# A nanobody against a Bradyrhizobium DUF1488 family protein

The target, a DUF1488 family protein from Bradyrhizobium sp.: MLTAGQFQDYDFNRMVVRFTMKNDEASVACAISTDAMDALEGSSRTPPDQREQQFLRLLDRIETRAAQKFSAVELEGNPPGVILRAIDFRTPL

The starting nanobody, numbered sequentially along its chain: QVQLVESGGGLVQAGGSLRLSCAASGSTSSIRRSGWYRQAPGKQRELVAAILRGGYIDYADSVKGRFTLSRDNAKNTVYLQMNSLKPEDTAVYYCNVYSSSDYWGQGTQVTVSS

This is the structural model for those sequences.
């Protein structure tokens, strides 16, 4: 099970917060879009220097959704990891 | 800084049921994941079931539909209800929690006789 979400940095070129999670002893590269985080909080245009605290406030929801996608093998990138976007948090149907 | 007390193991016949409990004490507000692992002699420790603080529960394929993980936040306790037990479920069961590091119980023996 994927857990232990750790903030890495804000990637302004991709408009994502990068973070790592662990699968046992293996590190898994993850990212969440800034749009997804703002949507989860009902906010807009959160300043870059607040992105870490925003990530920490949302950590439970971020870890839960990342673990679900990882278990479903919904992986992207090189090396393969989990990327969370606003669509990943919308109510189904 | 987290202490874990497991209970509920024992000997049971195949098809029977057991309920494991794991009570956490100490710095419990920072726990981000709780669950159960098991290890049979000569085998690697494997995940049985775990729950994230956000509520997502994952089960090993071998126990899905037979085992149910639940959590009582007021008591800082997780429970593993094990139904339809099989001899291959025989193992030492370890409570595990994660906060900033992993914490492990001492283990409780579950033995399923045929």
């Amino acid at each position: 099970m994927l857990t232990a979400g750790q903030f890495q940095d804000y990637d302004f070129n991709r408009m994502v917060v990068r973070f790592t999670m662990k699968n046992d002893e293996a590190s898994v590269a993850c990212a969440i879009s800034t749009d997804a985080m703002d949507a989860l909080e009902g906010s807009s245009r959160t300043p870059p220097d607040q992105r870490e605290q925003q990530f920490l406030r949302l950590l439970d929801r971020i870890e839960t959704r990342a673990a679900q996608k990882f278990s479903a093998v919904e992986l992207e990138g090189n090396p393969p990891g989990v990327i969370l976007r606003a669509i990943d948090f919308r109510t189904p149907l | 800084q987290v202490q874990l007390v497991e209970s509920g193991g024992g000997l049971v016949q195949a098809g029977g049921s057991l309920r494991l409990s794991c009570a956490a004490s100490g710095s419990t507000s920072s726990i981000r994941r709780s669950g159960w692992y098991r290890q049979a002699p000569g085998k690697q420790r494997e995940l049985v079931a775990a729950i994230l603080r956000g509520g997502y529960i994952d089960y090993a394929d071998s126990v899905k539909g037979r085992f149910t993980l639940s959590r009582d936040n007021a008591k800082n306790t997780v429970y593993l209800q094990m139904n339809s037990l099989k001899p291959e479920d025989t193992a030492v069961y370890y409570c595990n929690v994660y906060s900033s590091s992993d914490y492990w119980g001492q283990g409780t023996q579950v033995t399923v006789s045929s």

Every structure and every effect described here comes from a computed prediction, not from a measurement.

## The CDR loops and the target's N-terminus

Is the mutant with T28→I and L52→T predicted to bind better or worse than the starting design?

Result: Far worse, so the starting design remains the current lead. Binder T28 in CDR1 has no steady target contact, while L52 in CDR2 packs against target M1 and E63. The mutant cannot be placed with confidence. Shrinking leucine to a polar threonine may remove useful packing, though either edit could be responsible.

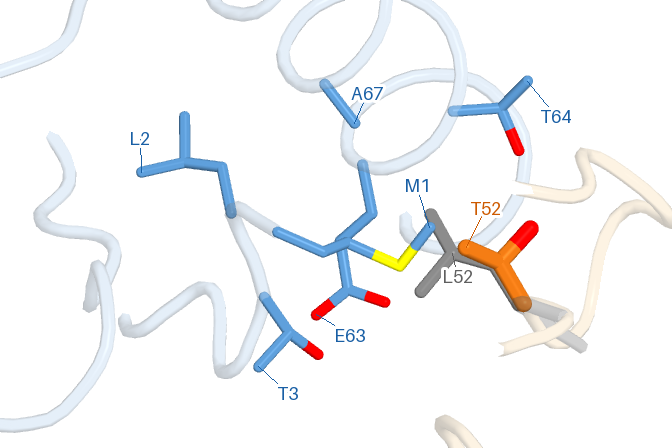
L52→T laid onto the earlier pose near target M1 and E63, with the old side chain gray, the new one orange and target residues blue. Throughout, dashed lines are the polar contacts of just the one model drawn; some don't hold up in repeat predictions, and the text doesn't count them.

Up, down or flat: how do R33→Q and Y98→I affect predicted binding?

Result: Sharply down, and both are dropped. Binder R33 in CDR1 lies against target M1 and T3, and Y98 in CDR3 rests on target A4. With a shorter, neutral side chain at 33 and no ring at 98, no reliable pose emerges. Disturbing both contacts with the N-terminus at once may be too much.

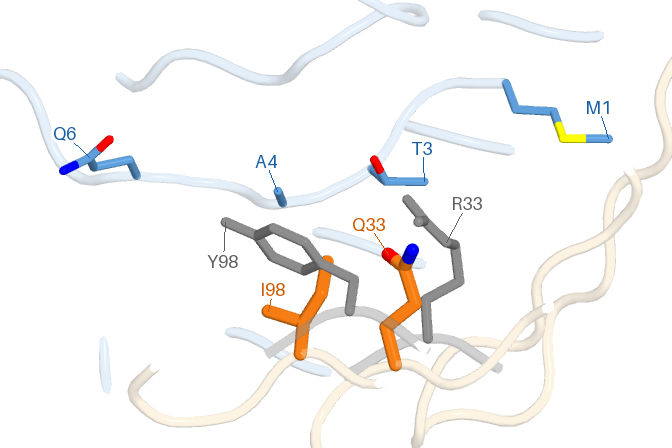
R33→Q and Y98→I beside target M1, T3 and A4.

If the binder carries R33→K and I57→G, is its binding expected to get stronger?

Result: Yes, and this mutant becomes the current lead. Lysine keeps the positive charge and the packing on target M1 and T3. Binder position 57 in CDR2 only grazes M1, as either isoleucine or glycine. Elsewhere, binder R32 stops packing on target A4, and binder A50 on M1, so these contacts do not explain the gain.

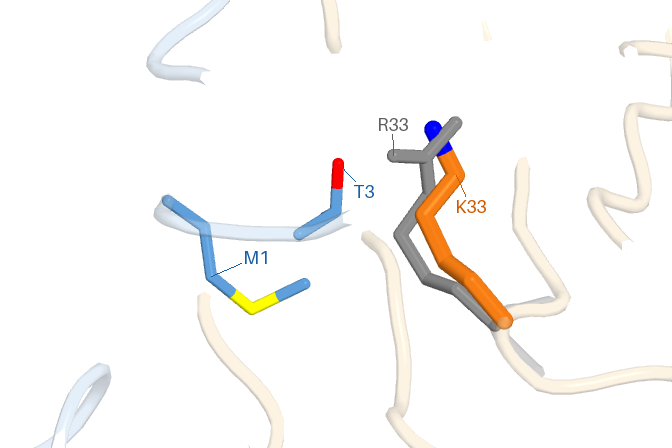
R33→K beside target M1 and T3.

What is the predicted verdict on G57→A with Y98→L: tighter, looser or the same?

Result: Looser, so the current lead stands. Alanine brushes target M1 as glycine does, leucine still touches target A4, and binder R32 regains its packing on A4. A broad ring may cover this small residue better than leucine can, but the added methyl at 57 could also matter.

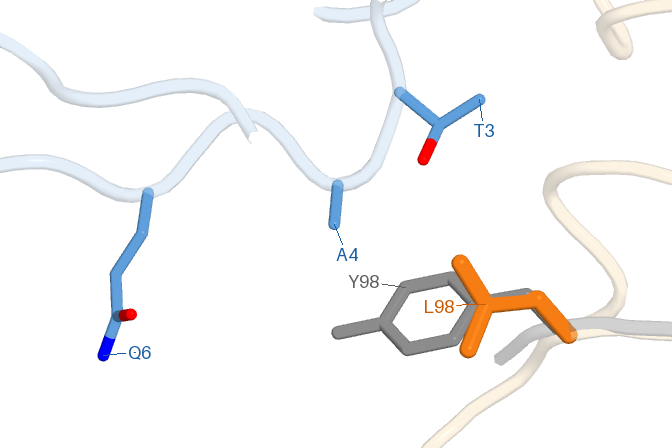
Y98→L beside target T3, A4 and Q6.

## CDR2, its neighbours and the target's helix

Is the mutant with A50→P and Y56→F modelled as better than, worse than or the same as the current lead?

Result: Much worse, and it is set aside. In CDR2, binder A50 is barely in reach of target M1, whereas Y56 packs on M1 and on helix residues T64, A67 and Q68, and hydrogen-bonds to target S71. Phenylalanine lacks the hydroxyl for that bond, and proline may distort the backbone. Either could account for the lack of a dependable pose.

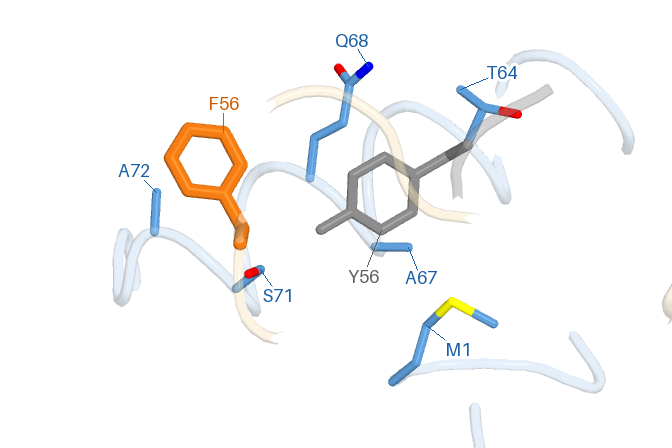
Y56→F laid onto the earlier pose near target T64, A67, Q68 and S71.

Is the mutant with G57→D and Y98→W predicted to bind better or worse than the current lead?

Result: Better, and both edits carry forward. Aspartate at 57 still only skims target M1. Tryptophan packs on target A4 as tyrosine does, and binder R32 gains packing against target E63. The larger ring plausibly covers more of the N-terminal loop, although its share of the gain cannot be separated from the aspartate's.

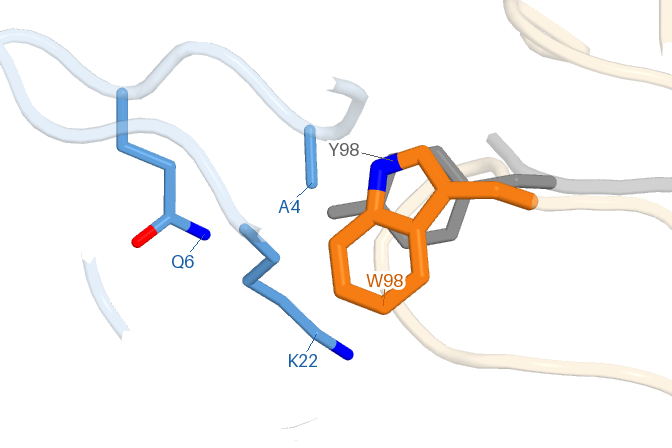
Y98→W beside target A4, Q6 and K22.

Up, down or flat: where does predicted binding go with L52→F and D57→I?

Result: Steeply down, and the current lead is kept. Binder L52 now sits against target M1, T3 and E63, while D57 has little contact with the target. The mutant has no trustworthy pose. Phenylalanine may be too bulky for its surroundings in this design, or the return of isoleucine at 57 may be unfavorable.

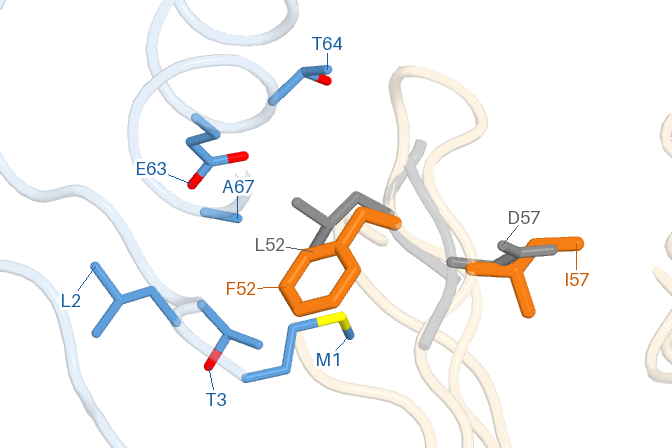
L52→F and D57→I laid onto the earlier pose near target M1, T3 and E63.

With L52→P and Y56→G, is the binder expected to hold the target more strongly?

Result: No, far more weakly, and neither is kept. Binder L52 and Y56 together span target M1, T3 and the helix from E63 to S71. Glycine removes the whole tyrosine side chain, and proline restricts the loop's backbone. Losing so much of CDR2's contact surface probably explains why no convincing complex is predicted.

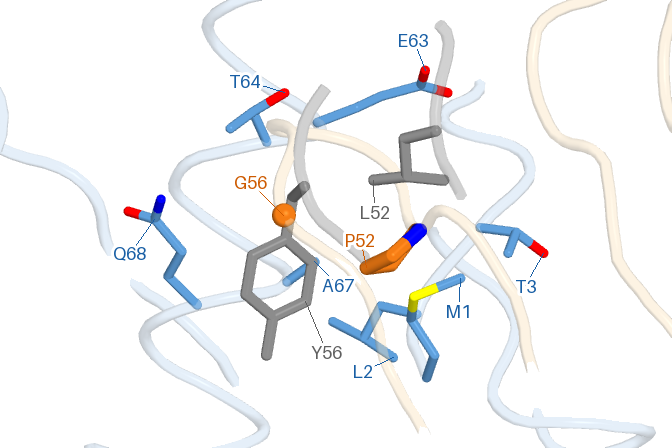
L52→P and Y56→G laid onto the earlier pose near target M1, E63, T64, A67 and Q68.

Tighter, looser or the same: what is predicted for R32→Y with G54→N?

Result: Much looser, leaving the current lead in place. Binder R32 in CDR1 forms a salt bridge with target E63, packs on L59 and E63, and hydrogen-bonds to the backbone of target G5. Binder G54 in CDR2 just brushes target D60 and T64. The mutant's placement is uncertain. Tyrosine cannot supply the salt bridge, and asparagine may crowd the helix.

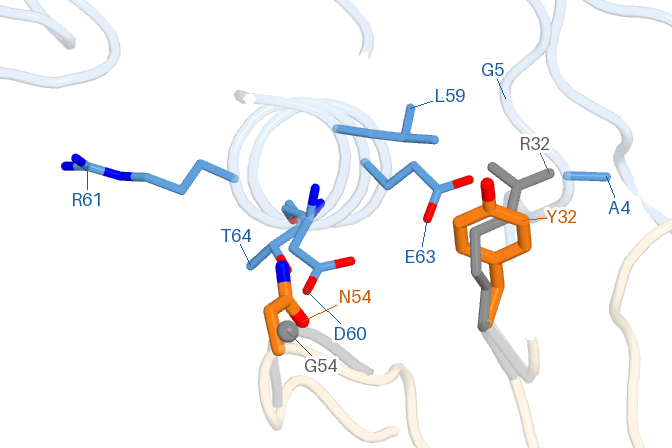
R32→Y and G54→N laid onto the earlier pose near target G5, D60, E63 and T64.

Does the mutant with K33→G and L52→F come out better, worse or the same in predicted binding?

Result: Far better, and it becomes the current lead. Binder K33 packs on target T3, whereas glycine makes no steady contact. At 52, phenylalanine gives up leucine's contacts with target M1 and T3 and lies along the helix on E63, T64 and A67.

The pose shifts and brings in the nanobody's framework. Binder R45 forms a salt bridge with target E25, and binder L47 packs on M1 and makes a backbone hydrogen bond to target D24. Binder R53 loses its packing on target D60, and Y56 loses M1 and the bond to S71. Since L52→F fares badly alongside K33 and I57, its value seems to depend on context. Removing the lysine may make room for the ring and the new pose.

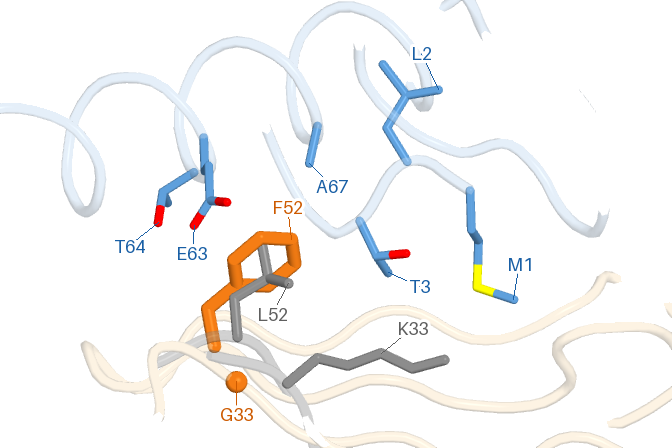
K33→G and L52→F beside target M1, T3, E63, T64 and A67.

Is the mutant with F52→D and W98→Y predicted to bind better or worse than the current lead?

Result: Far worse, so both edits are discarded. Binder F52 covers target E63, T64 and A67, and W98 now packs on target T3 and A4 and hydrogen-bonds to E63. No pose is assigned with confidence. Aspartate would put a negative charge beside E63 in place of a hydrophobic ring, and tyrosine may not reproduce tryptophan's bond.

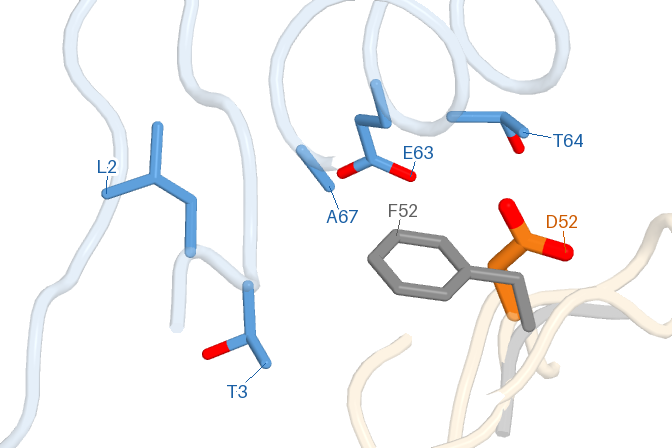
F52→D laid onto the earlier pose near target E63, T64 and A67.

Up, down or flat: what do R32→Q and Y56→R do to predicted binding?

Result: Down by a wide margin, and the current lead stays. Binder R32 keeps its bonds to target G5 and E63 in the current lead and packs on L59, D60 and E63, while Y56 lies on target T64, A67 and Q68. The mutant finds no reliable pose. The edits take a positive charge from an acidic patch and add one over an uncharged patch, both plausibly poor matches.

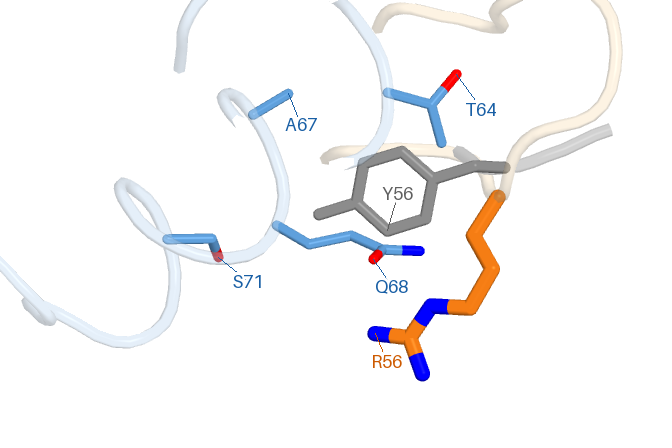
Y56→R laid onto the earlier pose near target T64, A67 and Q68.

## CDR3 by the target's strand, and the loops along the helix

If the binder carries Y56→F and D102→L, is stronger binding predicted?

Result: No, it weakens greatly, and the mutant is dropped. Binder D102 in CDR3 forms a salt bridge with K22 on a target strand, which leucine cannot do. Phenylalanine could in principle keep Y56's packing on target T64, A67 and Q68. The lost charge pair is therefore a reasonable suspect for the uncertain pose, though the missing hydroxyl may contribute.

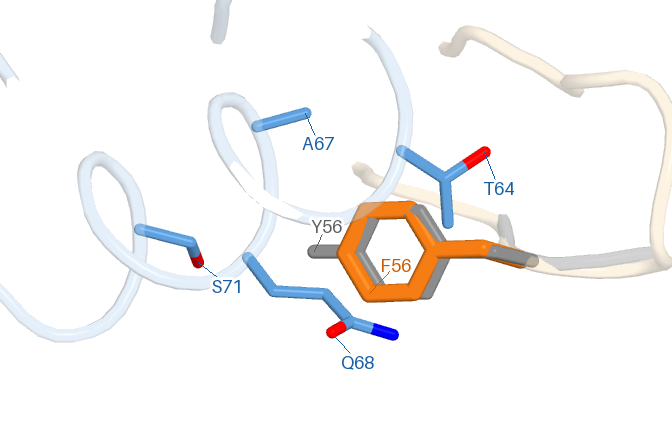
Y56→F laid onto the earlier pose near target T64, A67, Q68 and S71.

What is the computed verdict on F52→M with D102→R: tighter, looser or the same?

Result: Much looser, and the current lead is retained. Methionine at 52 keeps target E63 and T64 and picks up M1, but loses A67. Arginine at 102 packs on target A4 and K22 and forms a salt bridge with target E25, yet it puts a positive charge next to K22 where aspartate offers a negative one. That repulsion, the loss of the ring, or both may outweigh the new contacts.

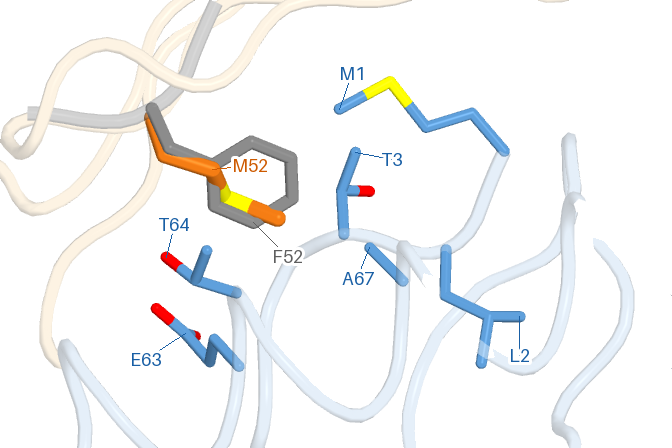
F52→M beside target M1, E63, T64 and A67.

Is the mutant with Y56→T and D102→F expected to be better than, worse than or the same as the current lead?

Result: Much worse, and neither edit carries forward. Threonine is probably too short to cover target T64, A67 and Q68 as binder Y56 does, and phenylalanine cannot replace D102's salt bridge with target K22. The prediction does not settle on a credible complex.

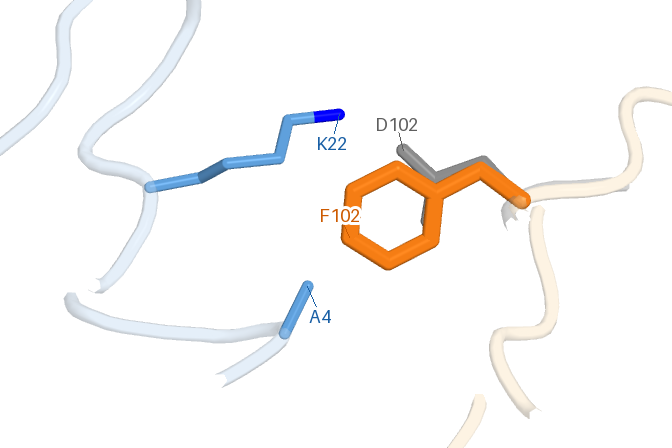
D102→F laid onto the earlier pose near target A4 and K22.

Is the mutant with R32→H and Y56→S predicted to bind better or worse than the current lead?

Result: Far worse, so it is set aside. Histidine is shorter than arginine and mostly neutral, making it an unlikely substitute for binder R32's links to target G5 and E63. Serine keeps a hydroxyl but lacks the ring that Y56 lays on the helix. The resulting pose is unreliable.

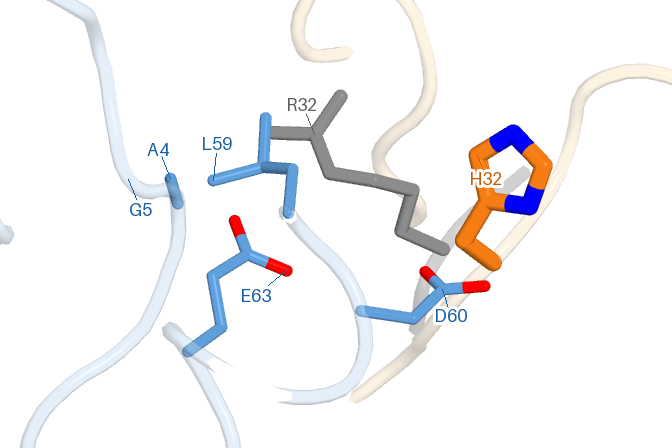
R32→H laid onto the earlier pose near target G5, L59, D60 and E63.

Up, down or flat: how does predicted binding respond to Y59→L and D102→Y?

Result: Sharply down, and the current lead is unchanged. Binder Y59 in CDR2 hardly contacts target M1, while D102 pairs with target K22. The mutant cannot be confidently positioned. Losing that salt bridge fits every replacement tried at 102, although Y59 might also support the nanobody's own structure.

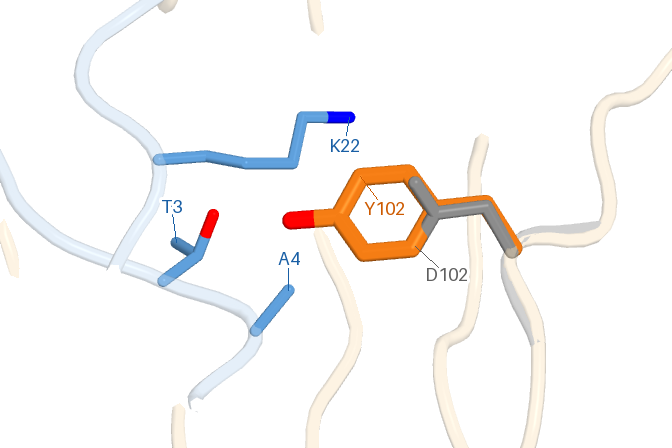
D102→Y laid onto the earlier pose near target T3, A4 and K22.

## The whole interface

The best design overall carries R33→G, L52→F, I57→D and Y98→W. It has a confidently modelled interface and is predicted to bind far better than the starting nanobody.

Its sequence: QVQLVESGGGLVQAGGSLRLSCAASGSTSSIRGSGWYRQAPGKQRELVAAIFRGGYDDYADSVKGRFTLSRDNAKNTVYLQMNSLKPEDTAVYYCNVWSSSDYWGQGTQVTVSS

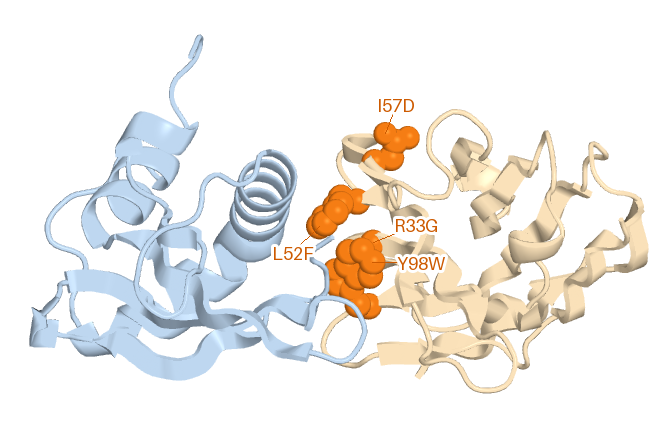
The whole final complex, with the target pale blue, the binder pale orange and the side chains that differ from the start as orange spheres.

The predictions favor a binder that spans the target's helix and N-terminal loop. Along the helix, they favor aromatic rings at binder 52 and 56 over target E63, T64, A67 and Q68, with arginines at binder 32 and 53 pairing with target E63 and D60. At the N-terminus, tryptophan at binder 98 covers target T3 and A4 and bonds to E63, while binder L47 and D58 flank target M1, with D58 also bonding to target S71. Glycine at binder 33 and aspartate at 57 accompany the successful F52 while contributing little direct contact.

Beyond the helix, the favored design pairs binder D102 with target K22 and framework R45 with target E25, and sets binder Y37 and L47 against target D24. Because the edits come in pairs, each preference is an inference. The predictions argue against neutralizing binder 32, replacing the rings at 52, 56 or 98, introducing proline into CDR2, and placing like charges beside target E63 or K22.